An aspartate on a helix of the plant yippee-like protein (from the grasses, Poaceae) offers a negative charge amid a patch of aliphatic and aromatic side chains. The binder considered here is a nanobody directed at that patch. All structures are computed, and each change in binding is a model's prediction for the interface, not a measurement.

Target: MGRLFLVTLPPTGDIIYRCKHCDTHLAYATDIISKTFRCKHGKAYLFDNIVNVNVGDKDDRMMTTGLHTVCDIFCVACGSILGWKYLAAFDKSQKYKEGKFILER

Starting nanobody: QVQLVESGGGLVQAGGSLRLSCGASGTIFSLYSYGWYRQASGKQRELVASIDSKGIPVYADSVKGRFTISRDNAKNTVYLQMNSLKPEDTAVYYCKAGLVTSRAYLRYWGQGTQVTVSS

In silico complex, binder last:
Amino acid sequence: MGRLFLVTLPPTGDIIYRCKHCDTHLAYATDIISKTFRCKHGKAYLFDNIVNVNVGDKDDRMMTTGLHTVCDIFCVACGSILGWKYLAAFDKSQKYKEGKFILER
Amino acid sequence: QVQLVESGGGLVQAGGSLRLSCGASGTIFSLYSYGWYRQASGKQRELVASIDSKGIPVYADSVKGRFTISRDNAKNTVYLQMNSLKPEDTAVYYCKAGLVTSRAYLRYWGQGTQVTVSS
């Protein structure tokens, strides 16, 4: 049995995105960088910051915008896969994604 | 405690330029990410641009190519150069400092500076 610490995002009038399976806080809507991303199942949003996730192993993936190193991200409370974190973007035009997070809708 | 003071807002005609400044105090400036956000009357606050501790910027689609965010670690100041301004850029612009730790997401906001773009 592990001990779980969850970051609580204070309500400040901002919309808070939550894990759809367990309602754990994930991100403020004001941290959305772009809503134009896609994942296997539909829309995905690029976020500047998120909380309450575990980061998986590094994986090199060829995406429509070129080669990236990413880690899948998982809800720390329920373990549901949520999206991925960009660690490296090899195309110069894609470097803005580094350190940023995708949450799948 | 982190304090952020915005300046540089005002009234400008469409097509004009403004430069916003955000002075930060009460923290180690280089550890934080910074961003500019805006809130038009009756709308939610939205990201305009942010810049991380490594100096890497990101921009909202609506401002790409027109706005440039920068940071000067020596002056503890974040800038937003706004060119080719449009009436839809009219809003209160807020500076934000952010730091994510293992225990918290620290967010600090300035009081905002009004930017008004007339046609």

Residues are numbered sequentially along each chain, not by an antibody convention. Replacements are always in the nanobody, and each design is compared with its parent, the best sequence up to that point.

## Design 1: Val100 and Arg103

In CDR3, valine 100 goes to asparagine and arginine 103 to tyrosine. The old residues rest against target Asn49 and Phe5, respectively. Evaluating the pair suggests poorer predicted binding, and the parent stays. The model finds no reliable placement for the nanobody. Losing valine's nonpolar surface may matter, but the two effects cannot be separated.

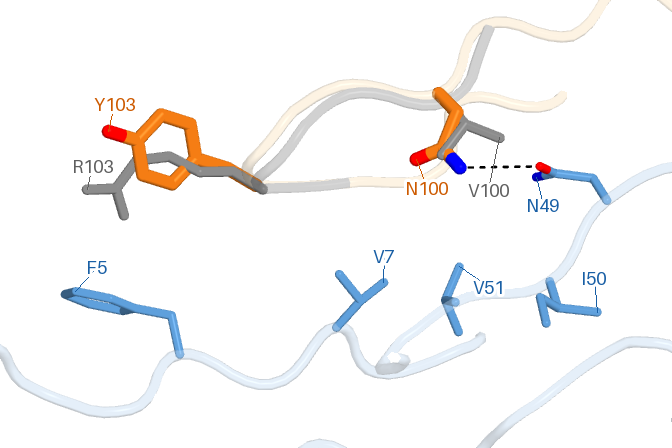
Valine 100 to asparagine and arginine 103 to tyrosine near target Phe5 and Asn49, with old side chains gray, new ones orange and target residues blue. The close-ups each come from a single predicted structure, whose polar contacts are dashed; the discussion ignores those that don't recur across predictions.

## Design 2: Arg103 and Ala104

Arginine 103, against target Phe5, goes to serine, and alanine 104, which grazes target Val7, to isoleucine. These replacements appear to impair binding in the model and are dropped. The docking becomes uncertain; serine may be too short, or isoleucine too bulky.

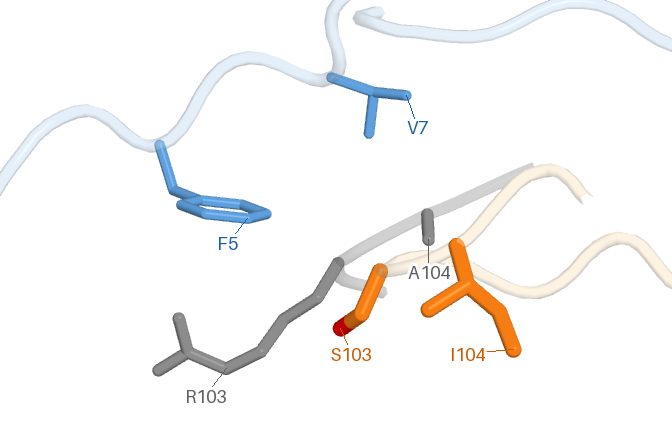
Arginine 103 to serine and alanine 104 to isoleucine, with target Phe5 and Val7.

## Design 3: Ile56 and Ser102

Isoleucine 56 in CDR2, which has no lasting contact, goes to glutamine. Serine 102, brushing target Phe5 and Val7, goes to arginine. This design is predicted to bind more tightly and becomes the parent. Gln56 just reaches target Lys95, Tyr96 and Glu98, Arg102 skims target Val7, and the nanobody's Arg107 gains a hydrogen bond to target Thr12. Glutamine plausibly suits its polar surroundings, though neither replacement is isolated.

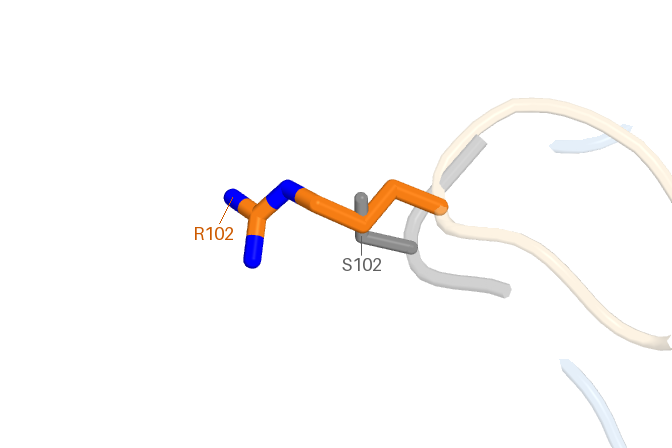
Serine 102 to arginine, with no target residue near enough to draw.

## Design 4: Ser50 and Arg107

Serine 50 in CDR2 goes to asparagine, and arginine 107 in CDR3 to isoleucine. The serine hydrogen-bonds to target Asp48. The arginine forms a salt bridge with target Asp14, hydrogen-bonds to Thr12 and Thr30, and lies against Tyr28. The pair probably leaves modelled binding much weaker, and is discarded. No dependable complex emerges, perhaps because polar contacts are disturbed in two places at once.

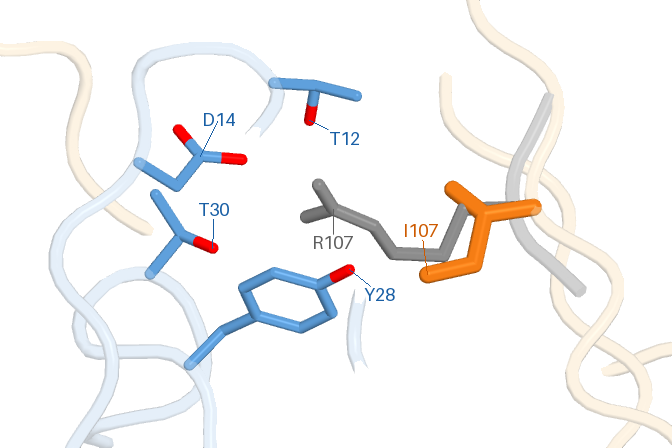
Arginine 107 to isoleucine, laid onto the parent's pose, with target Thr12, Asp14, Tyr28 and Thr30.

## Design 5: Gln56 and Tyr105

Glutamine 56, lightly touching target Lys95, Tyr96 and Glu98, goes to alanine, and tyrosine 105 in CDR3 to valine. The tyrosine sits against target Leu9, Tyr28 and Val51 and hydrogen-bonds to Asp31 and Asn49. The calculation suggests far poorer binding, so the parent stands. The pose is unresolved. Valine has neither ring nor hydroxyl, making position 105 the likelier cause.

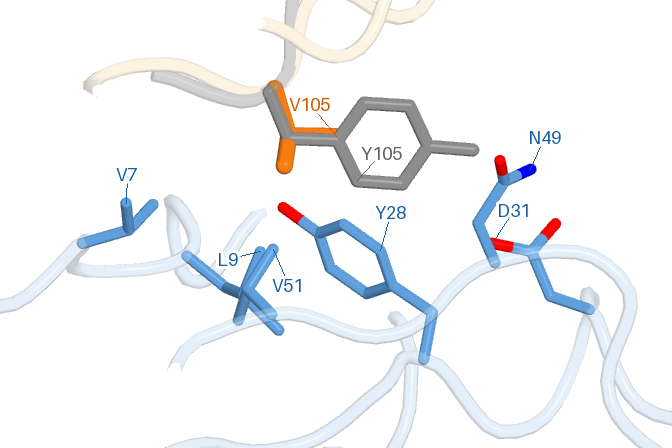
Tyrosine 105 to valine, with target Leu9, Tyr28, Asp31, Asn49 and Val51.

## Design 6: Val58

Valine 58 in CDR2, resting on target Ile33, goes to alanine. This single replacement appears to improve predicted binding and is kept. Ala58 meets target Tyr96, and the nanobody's Gln56 now lies against target Lys95. The smaller side chain may let CDR2 settle nearer that helix.

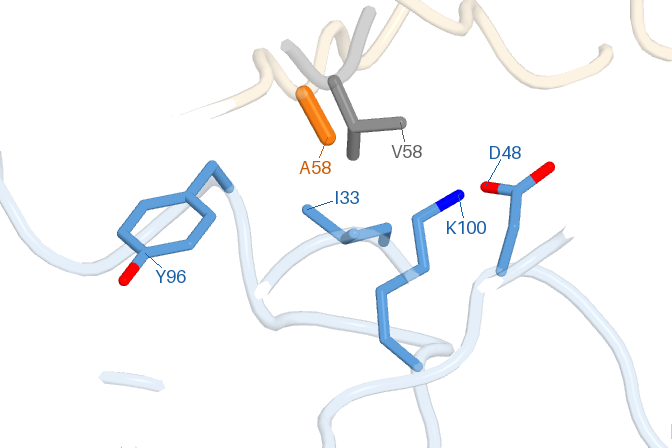
Valine 58 to alanine, with target Ile33 and Tyr96.

## Design 7: Gln56 and Pro57

Glutamine 56, now hydrogen-bonded to the backbone of target Lys95, goes back to isoleucine. Proline 57, which grazes target Tyr96, goes to threonine. The nanobody is expected to bind more loosely, and neither replacement is retained. Ile56 leans on target Tyr96, Thr57 only brushes it, and the nanobody's Ala58 and Tyr105 pick up target Ile33 and Val51. The added packing apparently fails to repay the lost hydrogen bond, although threonine may share the blame.

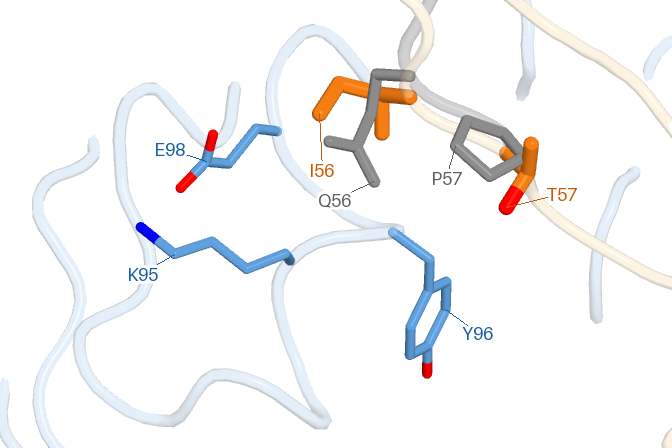
Glutamine 56 to isoleucine and proline 57 to threonine, with target Lys95, Tyr96 and Glu98.

## Design 8: Lys96, Tyr105 and Arg107

In CDR3, lysine 96 goes to arginine, tyrosine 105 to leucine and arginine 107 to phenylalanine. The lysine and tyrosine both engage target Asp31, while the arginine pairs with target Asp14. Binding is probably far weaker, as computed, and the parent stays. The model cannot settle on a complex. Both partners of target Asp31 are altered here, a plausible cause.

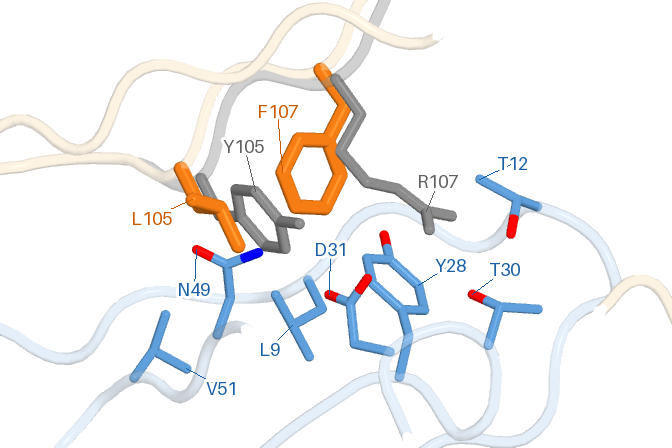
Tyrosine 105 to leucine and arginine 107 to phenylalanine, with target Tyr28, Thr30 and Asp31.

## Design 9: Leu31, Tyr59 and Arg103

Leucine 31 in CDR1 goes to isoleucine, tyrosine 59 in CDR2 to methionine, and arginine 103 to lysine. The leucine has no stable contact, the tyrosine skims target Ile33, and the arginine lies on target Phe5. Modelling suggests better binding, and all three carry forward. Ile31 stays clear of the target, Met59 brushes target Ile33, and Lys103 grazes target Val7. These contacts do not explain the gain.

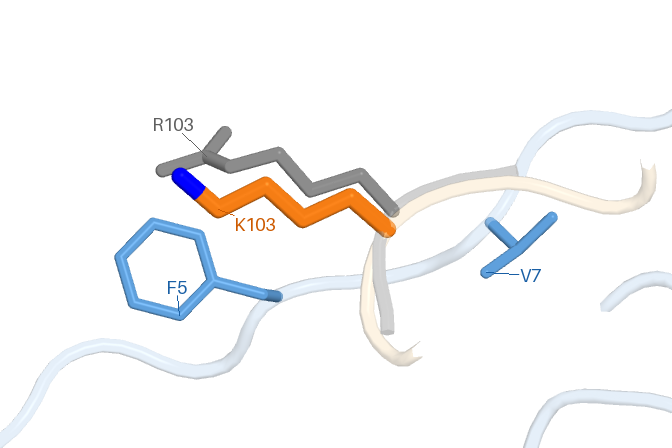
Arginine 103 to lysine, with target Phe5 and Val7.

## Design 10: Pro57, Ala58 and Tyr105

Proline 57 goes to valine and alanine 58 to glycine; both touch target Tyr96, the proline faintly. Tyrosine 105, hydrogen-bonded to target Asp31 and Asn49, goes to tryptophan. The combination appears to impair predicted binding severely and is rejected. No trustworthy pose results. Tryptophan is aromatic but larger and lacks the hydroxyl, while glycine may loosen CDR2.

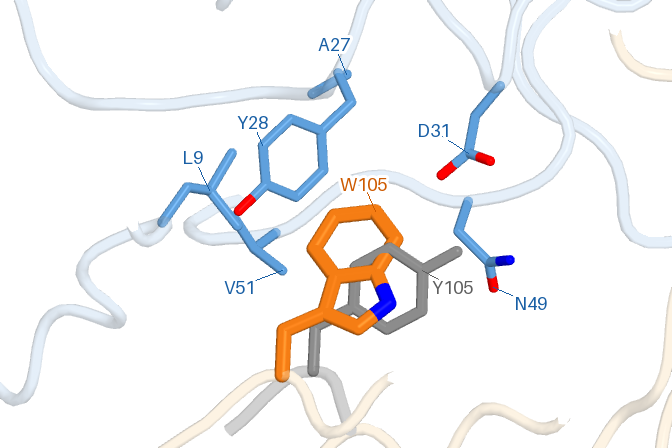
Tyrosine 105 to tryptophan, with target Leu9, Tyr28, Asp31 and Asn49.

## Design 11: Ala58 and Lys103

Alanine 58, against target Tyr96, goes to phenylalanine, and lysine 103, grazing target Val7, to isoleucine. This design is predicted to bind much more loosely, and the parent remains. Phe58 contacts target Ile33 and Tyr96, and Ile103 skims target Phe5 and Val7. However, the nanobody's Ser50 loses target Asp48, its Gln56 no longer packs against target Lys95, and its Tyr37 shifts its hydrogen bond from target Asp31 to the Thr30 backbone. The ring may wedge the surfaces apart.

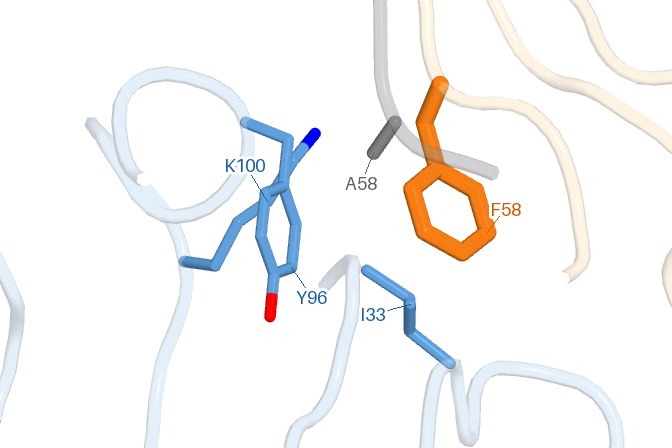
Alanine 58 to phenylalanine, with target Ile33, Tyr96 and Lys100.

## Design 12: Tyr105

Tyrosine 105, which spans target Leu9, Tyr28, Asp31 and Asn49, goes to glutamine. This probably leaves modelled binding far weaker, and it is not kept. The docking is uncertain, and here a single replacement is responsible. Glutamine can form hydrogen bonds, so the site seems also to need tyrosine's flat surface and reach.

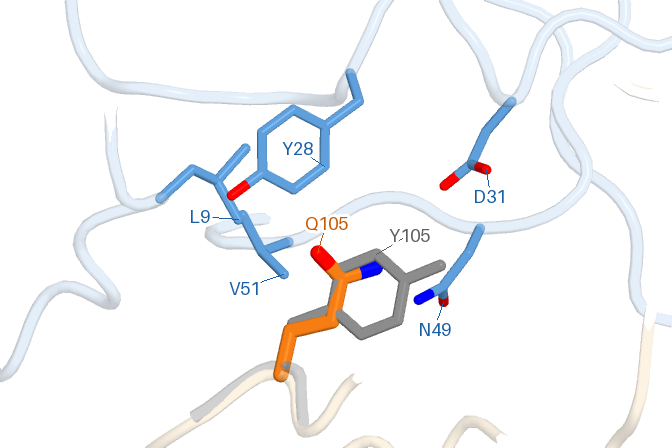
Tyrosine 105 to glutamine, with target Leu9, Tyr28, Asp31, Asn49 and Val51.

## Design 13: Ser50 and Gln56

Serine 50, bonded to target Asp48, goes to tryptophan. Glutamine 56, which touches target Lys95 and Tyr96, goes to aspartate. The prediction suggests much poorer binding, and the parent stands. The nanobody has no clear placement. Tryptophan may crowd target Asp48, while aspartate cannot donate glutamine's backbone hydrogen bond and brings negative charge near target Glu98.

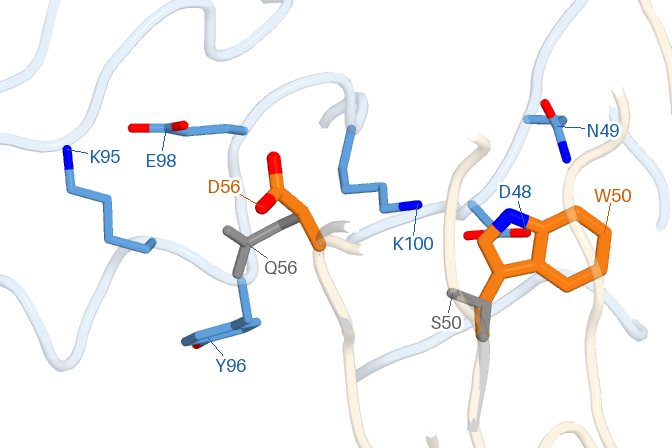
Serine 50 to tryptophan and glutamine 56 to aspartate, laid onto the parent's pose, with target Asp48, Lys95 and Glu98.

## Design 14: Gly98

Glycine 98 in CDR3, which makes no consistent contact, goes to serine. This appears to have essentially no effect on predicted binding, and glycine is retained. Ser98 just reaches target Asn49, suggesting room for a small side chain but little reward.

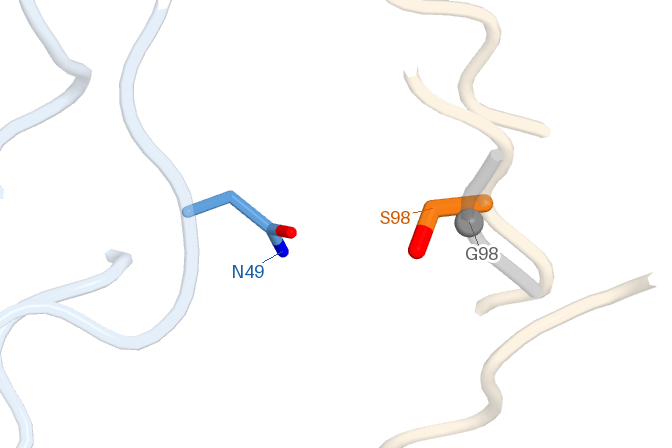
Glycine 98 to serine, with target Asn49.

## Design 15: Ala58 and Met59

Alanine 58, against target Tyr96, goes to glycine, and methionine 59, brushing target Ile33, to histidine. The design is expected to bind far more loosely and is discarded. Gly58 loses contact, while His59 still skims target Ile33. The nanobody's Gln56 no longer rests on target Lys95, though its Tyr37 gains a bond to the target's Thr30 backbone. Position 58 may need at least a methyl group.

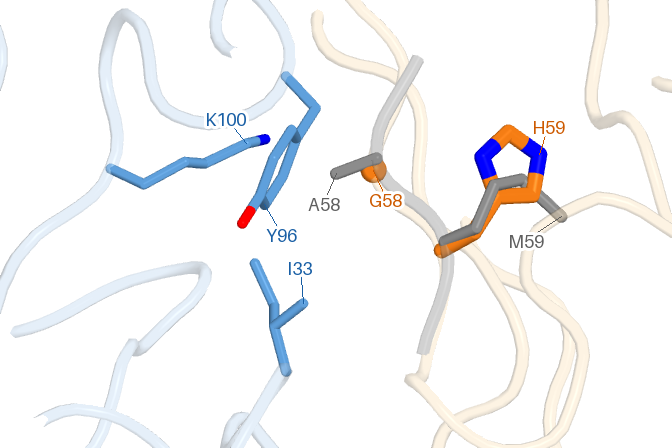
Alanine 58 to glycine and methionine 59 to histidine, with target Ile33 and Tyr96.

## Design 16: Pro57 and Arg107

Proline 57, grazing target Tyr96, goes to leucine. Arginine 107, paired with target Asp14 and lying on Tyr28, goes to serine. The pair probably leaves computed binding tighter, and this design becomes the parent. Leu57 skims target Tyr96 and Lys100, while Ser107 makes no lasting contact. Framework Arg45 takes over the salt bridge to target Asp14 and meets Thr30, and framework Gln44 rests on target Ile15. The nanobody's Tyr37 loses its bond to target Asp31, and Gln56 and Ala58 give up their packing against target Lys95 and Tyr96. Shortening residue 107 may make way for the framework, but leucine could also contribute.

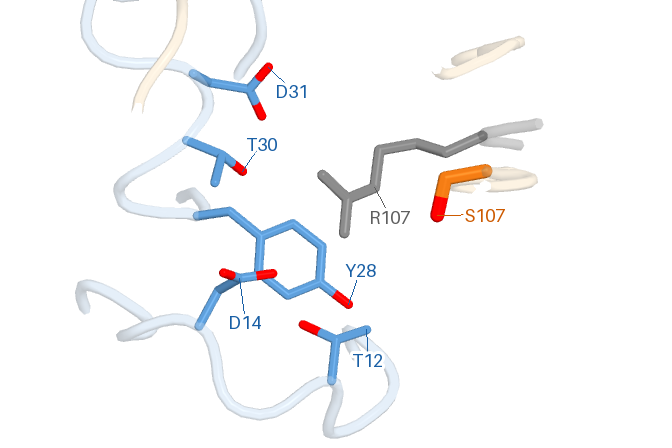
Arginine 107 to serine, with target Asp14, Tyr28 and Thr30.

## Design 17: Leu57, Ala58 and Arg102

Leucine 57 returns to proline, alanine 58 to valine and arginine 102 to serine. The leucine brushes target Tyr96 and Lys100, the alanine now rests on target Ile33, and the arginine grazes target Val7. Modelling suggests roughly unchanged binding, so the parent stays. Pro57 drops out of contact, while Val58 and Ser102 keep their predecessors' partners. Alanine's earlier advantage may depend on context, or be offset here.

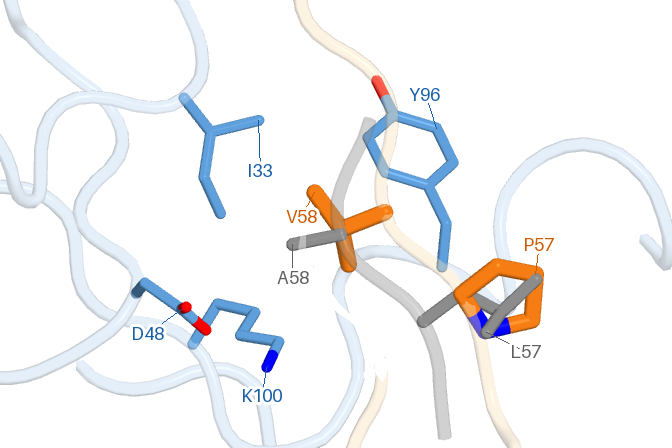
Leucine 57 to proline and alanine 58 to valine, with target Ile33, Tyr96 and Lys100.

## Design 18: Leu57 and Ala58

Leucine 57, skimming target Tyr96 and Lys100, goes to isoleucine, and alanine 58, on target Ile33, to serine. These replacements appear to impair predicted binding greatly and are dropped. No convincing complex forms in the model. A hydroxyl may sit poorly against target Ile33, or isoleucine's branching may strain the loop.

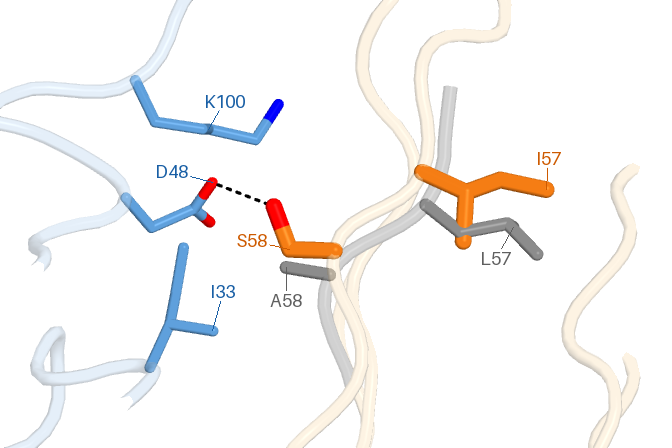
Leucine 57 to isoleucine and alanine 58 to serine, with target Ile33, Asp48 and Lys100.

## Design 19: Ser50, Arg102 and Tyr105

Serine 50, bonded to target Asp48, goes to threonine, and arginine 102, grazing target Val7, to lysine. Tyrosine 105, which covers target Leu9, Tyr28 and Val51 and bonds to Asp31, goes to valine. The nanobody is predicted to bind much more loosely, and the parent stands. The pose is again indeterminate. Losing the tyrosine could account for this, so the two conservative replacements cannot be judged.

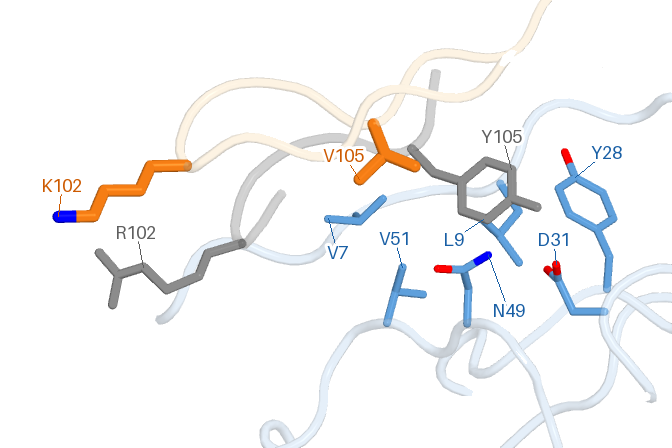
Tyrosine 105 to valine and arginine 102 to lysine, laid onto the parent's pose, with target Val7, Tyr28 and Asp31.

## What the target asks of a binder

Design 16 is the best overall, with a confidently modelled interface and predicted binding far better than at the start. It carries Ile31, Gln56, Leu57, Ala58, Met59, Arg102, Lys103 and Ser107.

Final nanobody: QVQLVESGGGLVQAGGSLRLSCGASGTIFSIYSYGWYRQASGKQRELVASIDSKGQLAMADSVKGRFTISRDNAKNTVYLQMNSLKPEDTAVYYCKAGLVTRKAYLSYWGQGTQVTVSS

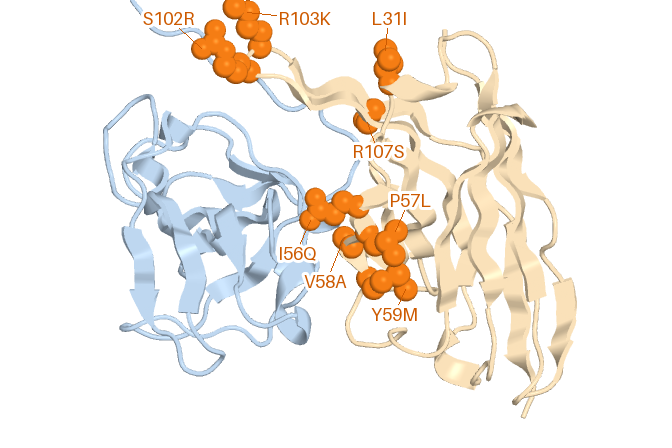
The final complex, with the target pale blue, the nanobody pale orange and side chains that differ from the start as orange spheres.

The predictions favor tyrosine at nanobody position 105, its ring against target Leu9, Tyr28 and Val51 and its hydroxyl toward Asp31, which also pairs with the nanobody's Lys96. Beside them, the nanobody's Val100 covers target Asn49.

In CDR2, they favor serine at 50 for target Asp48, a neutral hydrogen-bond donor at 56 (glutamine finally reaches the target's Glu98 backbone), and a small nonpolar residue at 58 against target Ile33. These preferences rest largely on combined replacements.

The framework supplies the rest: Tyr37 on target Thr30, Gln44 on target Ile15, Leu47 on target Ile33, and Asp61 bonded to target Ser34. Target Asp14 keeps a positive partner, but Arg45 can provide it when position 107 is small.

The predictions argue most clearly against replacing the nanobody's Tyr105 and, less directly, against enlarging its Ser50 or placing glycine, serine or a bulky ring at position 58.